Q: An arginine juts from a helix of the target, the bacterial addiction module toxin RelE, and tyrosines of a nanobody gather around it.

The target is: MDIRFSKTAMRALLRSNKRVLIRQKIEELAHDPGSLAANMKRLQGRPEYRVRVQDWRVIFRIEQNILWIDDIAPRGSAYEVNP

The starting nanobody is: EVQLVESGGGVVQPGGSLRLSCAASGFTSNDDNSYWYRQAAGIERELIASITGGGLISYVDSVKGRFTISRDNSENTMYLQMNSLRAEDTGLYYCARNGPDEANPDYYGTYWGQGTLVTVSS

How should I read its variants?

A: Every structure and binding effect here is computed, not measured. Numbering runs sequentially along each chain, without an antibody scheme. That target arginine is Arg23, and each variant is built on the running best and compared with it.

Q: In the binder's CDR2, Ser58 hydrogen-bonds to target Arg19 and touches Val20. Is S58Q expected to enhance or reduce affinity?

A: It is expected to enhance it greatly, and becomes the running best. Gln58 rests against both residues and hydrogen-bonds to the target backbone at Ser16, Asn17, Arg19 and Val20. Its longer reach probably lets the amide grip the junction of loop and helix.

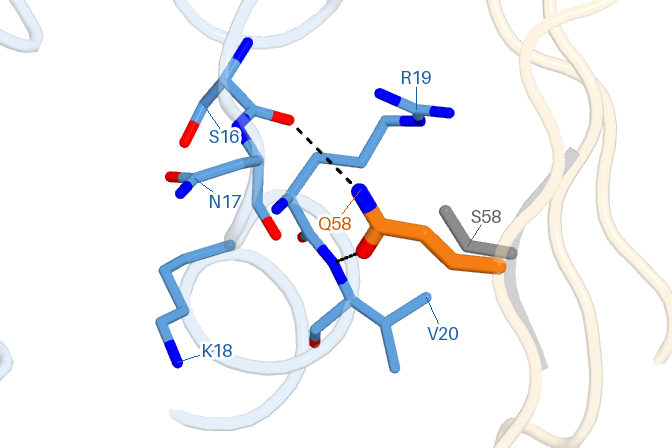
S58Q near target Ser16 to Val20, with the old side chain gray, the new one orange and target residues blue. In every panel, a dashed line is a polar contact in that particular model; the discussion ignores those that don't recur across predictions.

Q: CDR3's Asn98 lies against target Met10. Does N98E improve binding?

A: No, predicted binding is neither better nor worse, so Asn98 stays. Glu98 keeps that contact and adds a salt bridge to target Arg23, perhaps offset by the cost of stripping water from the charges.

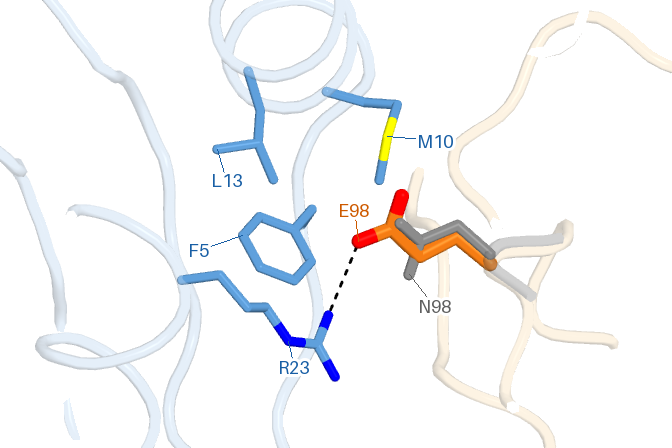
N98E beside target Met10 and Arg23.

Q: CDR1's Asp32 grazes target Leu14, while CDR2's Thr52 sits against Leu14 and Arg19. If D32F and T52Y were the only differences, would binding remain the same?

A: No, it is predicted to fall sharply. No reliable binding arrangement emerges. Tyrosine may be too bulky for the threonine's space, but either mutation could be responsible.

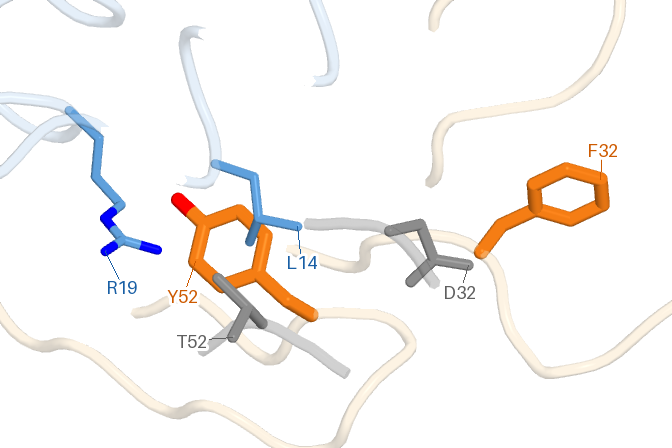
T52Y and D32F with target Leu14 and Arg19.

Q: Binder Gln58 holds the target backbone, and Asn98 touches target Met10. Would Q58S with N98E hurt binding?

A: Yes, it's predicted to hurt badly. Ser58 keeps only its contact with target Val20, while Glu98 again pairs with Arg23. Since N98E alone is neutral, the lost backbone bonds are the likely cause.

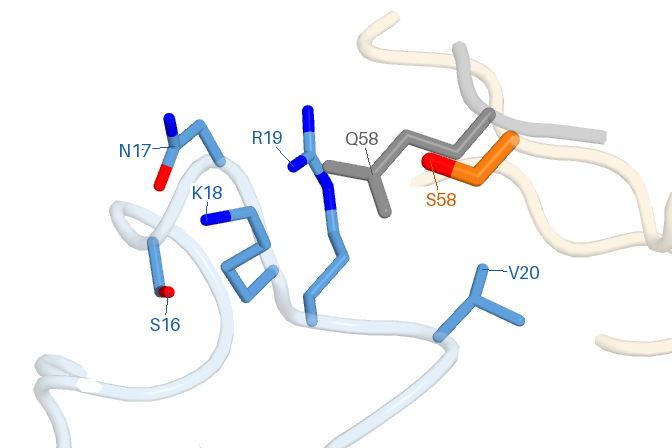
Q58S beside target Ser16 to Val20.

Q: CDR1's Tyr35 leans on target Arg23, as Asn98 does on target Met10. Is Y35D with N98Y an upgrade?

A: More of a sidegrade in the predictions, and it is set aside. Asp35 has no stable contact, whereas Tyr98 nestles among target Phe5, Met10, Leu13 and Leu14 and hydrogen-bonds to Arg23. Some other contacts disappear, so gains and losses may cancel.

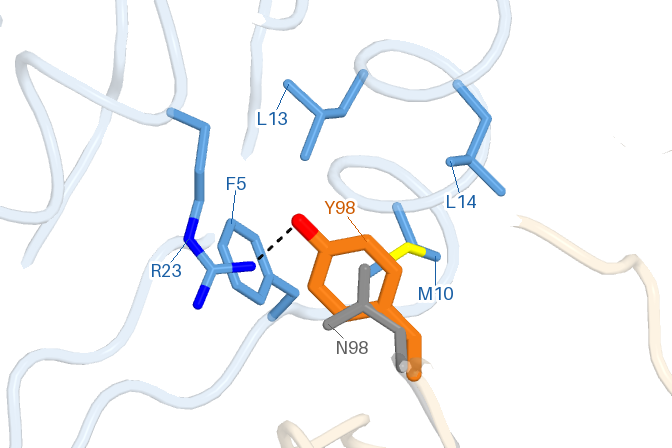
N98Y among target Phe5, Met10, Leu13, Leu14 and Arg23.

Q: CDR2's Leu56 bonds through its backbone to target Arg19, and CDR3's Thr110 hydrogen-bonds to target Arg23. Should L56W with T110K raise or lower affinity?

A: The expectation is much lower affinity, with no dependable complex to inspect. Lysine may repel target Arg23, or tryptophan may crowd its surroundings.

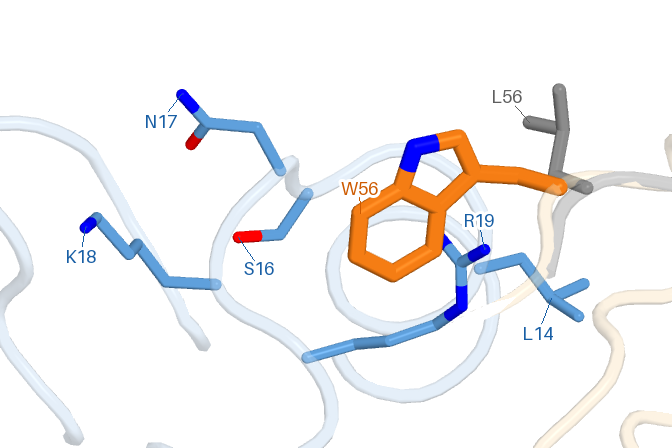
L56W laid onto the earlier design's pose, near target Leu14 and Arg19.

Q: Does L56V alone, at that backbone contact with target Arg19, improve binding?

A: No, modelled binding is about the same, and Leu56 stays. Val56 keeps the backbone bond, which presumably gains nothing from swapping one aliphatic side chain for another.

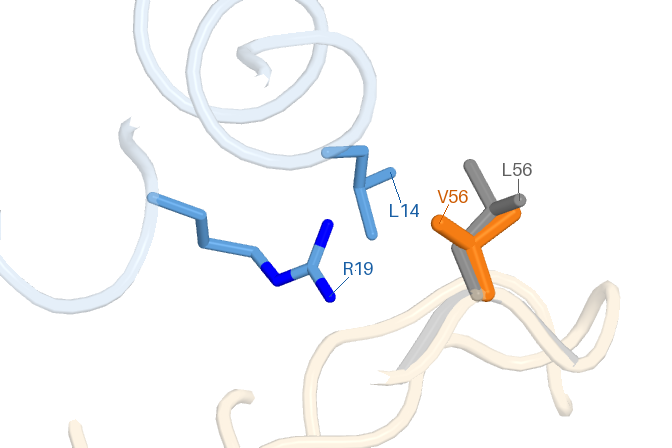
L56V with target Leu14 and Arg19.

Q: CDR3's Asp101 forms a salt bridge with Arg4 on a target strand. With D101I as the only difference, would binding hold steady?

A: No, it is predicted to drop steeply, and the binder cannot be placed with confidence. Isoleucine cannot pair with a positive charge, which suggests that the salt bridge anchors this loop.

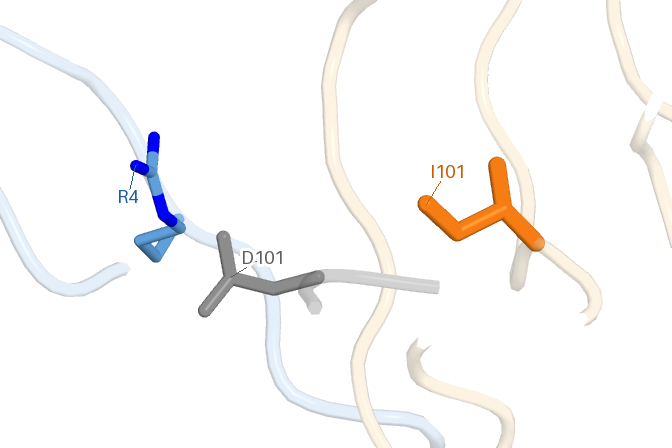
D101I laid onto the earlier design's pose, beside target Arg4.

Q: Binder Tyr35 touches target Arg23. CDR3's Tyr107 covers target Arg4, Phe5, Ser6 and Trp68 and hydrogen-bonds to Arg61. Would Y35F with Y107G hurt?

A: Yes, the predicted harm is large, and no convincing pose remains. Losing a whole ring from the target's strands looks costly, but the missing hydroxyl at binder position 35 may matter too.

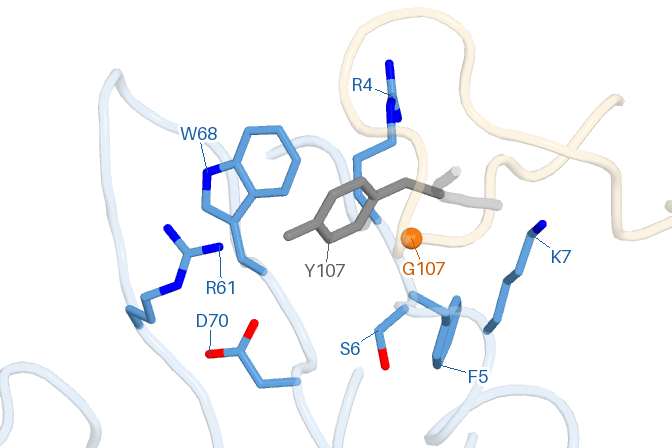
Y107G laid onto the earlier design's pose, near target Arg4, Phe5, Arg61 and Trp68.

Q: Binder Leu56 still has its backbone bond to target Arg19, and Asn98 its contact with target Met10. Is L56S with N98D an upgrade?

A: Yes, a predicted upgrade, and both join the running best. Ser56 adds a side-chain hydrogen bond to target Arg19. Asp98 forms a salt bridge with target Arg23, which also gains a hydrogen bond from binder Tyr35. Short polar groups seem to suit these arginines, though neither mutation can take sole credit, and Glu98 makes that bridge without benefit.

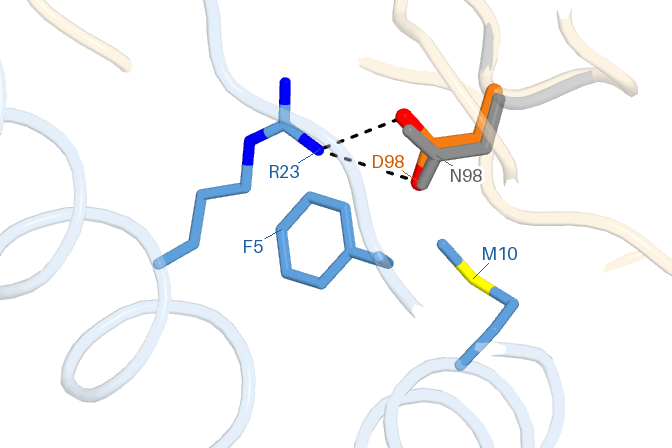
N98D with target Phe5, Met10 and Arg23.

Q: CDR2's Ile51 hardly reaches target Arg19, and binder Thr110 hydrogen-bonds to target Arg23. Is I51W with T110E expected to enhance or reduce affinity?

A: It is expected to reduce it greatly. Trp51 finds no lasting contact. Glu110 pairs with target Arg23 but sits close to target Glu27, so repulsion may outweigh the bridge. The tryptophan could also disturb CDR2.

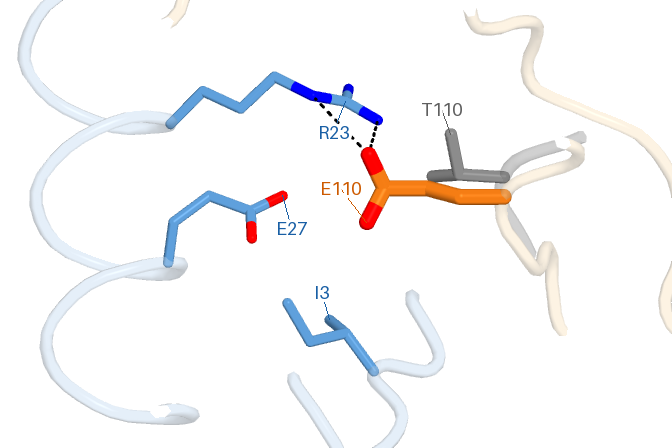
T110E near target Ile3, Arg23 and Glu27.

Q: CDR1's Asn33 touches target Leu14, and CDR3's Asp106 forms a salt bridge with target Lys7. Does N33I with D106G represent an improvement?

A: Yes, a computed improvement, and both are carried forward. Ile33 fits against target Met10, Leu13, Leu14 and Arg19, a largely hydrophobic patch that plausibly prefers it to an amide. Gly106 trades the salt bridge for a backbone-to-backbone hydrogen bond with target Lys7.

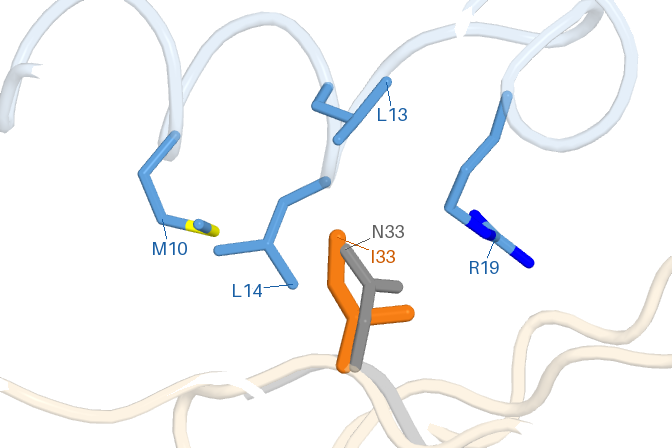
N33I among target Met10, Leu13, Leu14 and Arg19.

Q: Binder Asp32 skims target Leu14, and CDR2's Ser50 hydrogen-bonds to target Arg19. With only D32V and S50E changed, would binding remain the same?

A: Yes, it is predicted to stay about level, so neither is kept. Val32 remains peripheral. Glu50 touches target Val20 and forms a salt bridge with Arg19, perhaps just exchanging one adequate polar contact for another.

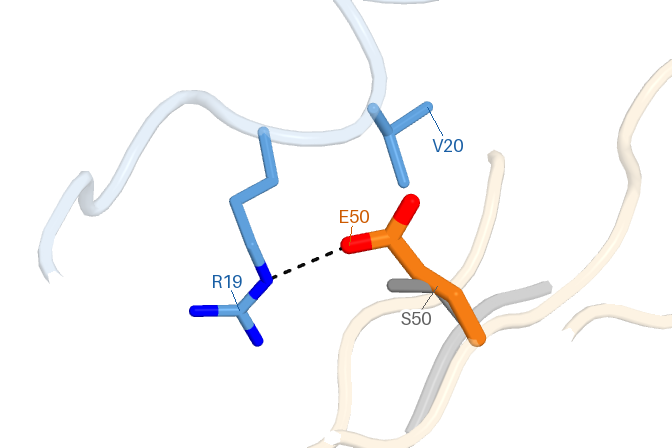
S50E beside target Arg19 and Val20.

Q: CDR2's Ile57 brushes target Arg19, and CDR3's Gly109 scarcely meets target Ile3 and Arg4. Would I57V with G109L hurt?

A: No, no real effect is expected, and the running best stands. Val57 stays marginal, while Leu109 leans on target Arg4, apparently adding too little to matter.

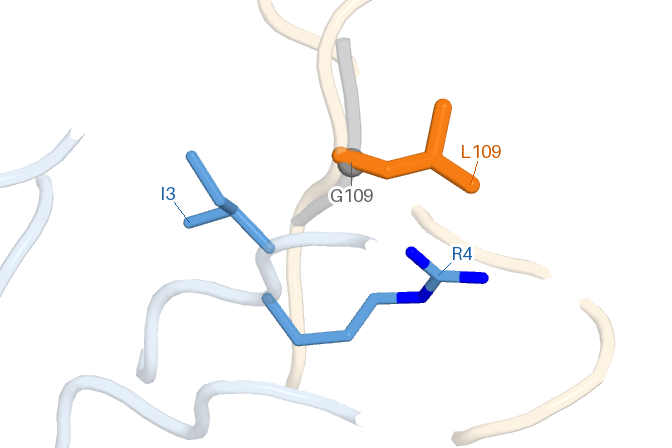
G109L with target Ile3 and Arg4.

Q: Binder Tyr35 hydrogen-bonds to target Arg23, and binder Asp98 pairs with its charge while touching target Met10. Is Y35F with D98P an upgrade?

A: No, a predicted downgrade. Phe35 and Pro98 keep their packing but lose both polar bonds, and binder Ile33 loses target Met10. Leaving the arginine less well paired is a likely cause, though proline may also distort CDR3.

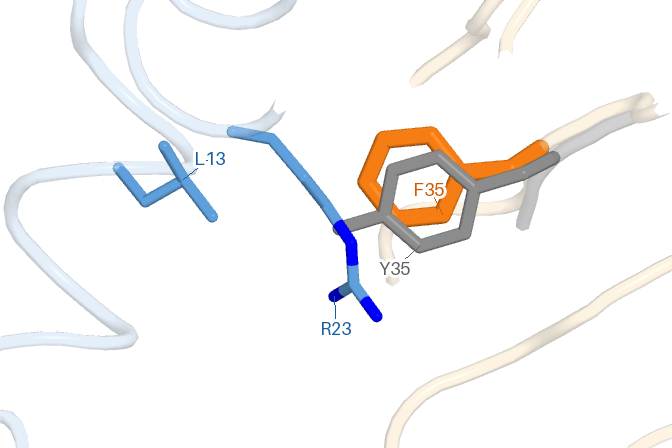
Y35F beside target Leu13 and Arg23.

Q: CDR1's Asp31 only grazes target Leu14, and binder Gly106 shares a backbone bond with target Lys7. Should D31E with G106D enhance or reduce affinity?

A: Neither is expected, so both are left out. Glu31 stays at the edge, and Asp106 makes only faint contact, without the backbone bond. That hints that Ile33 supplies more of the earlier gain than Gly106.

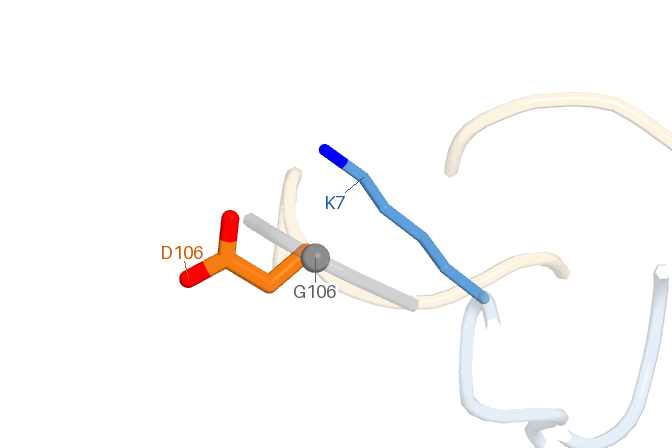
G106D beside target Lys7.

Q: Binder Tyr107 lies across target Arg4, Phe5, Ser6 and Trp68, now hydrogen-bonding to Arg61 and Asp70. Does Y107G alone improve binding?

A: No, it is a predicted regression. Gly107 hardly reaches target Phe5 and Trp68, and binder Gly106 loses its bond to target Lys7. The tyrosine probably both covers the strands and steadies the loop.

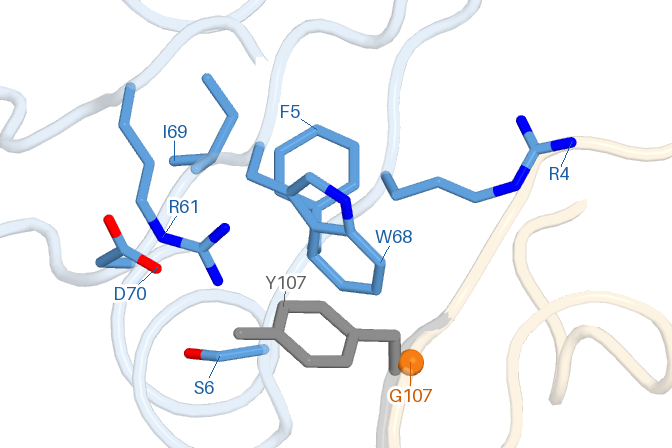
Y107G near target Arg4, Phe5, Arg61, Trp68 and Asp70.

Q: Which design comes out best overall?

A: The one carrying N33I, L56S, S58Q, N98D and D106G. Its predicted binding is far better than the start's, and its interface is confidently modelled.

Its sequence is: EVQLVESGGGVVQPGGSLRLSCAASGFTSNDDISYWYRQAAGIERELIASITGGGSIQYVDSVKGRFTISRDNSENTMYLQMNSLRAEDTGLYYCARDGPDEANPGYYGTYWGQGTLVTVSS

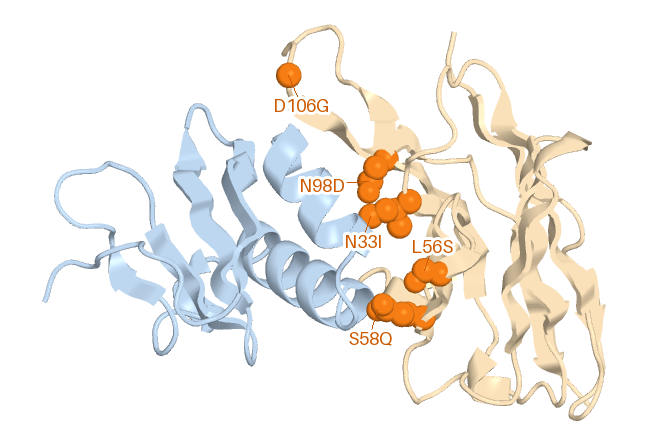
The final complex, with the target pale blue, the binder pale orange and side chains that differ from the start as orange spheres.

Q: What does this target want from a binder?

A: Along the helices, the predictions most clearly favor glutamine at binder position 58, reaching the target backbone. On evidence from paired mutations, they also favor hydrophobic Ile33 against the target's Met10 and Leu14 patch, small polar Ser56 beside target Arg19, and Tyr35 and Asp98 as partners for target Arg23. Framework residues Tyr37, Glu44 and Leu47 also contact this face, though no variant tests them.

On the strands, they favor an acid at binder position 101 for target Arg4, and tyrosine at 107 against target Trp68, next to binder Tyr108's backbone pairing with target Phe5.

Avoid removing those anchors. Be wary of large aromatics at binder positions 32, 51, 52 and 56, and of either charge at 110, although each fares poorly only as part of a pair. An extra salt bridge is no guarantee of better predicted binding, since reach and neighboring charges appear to matter too.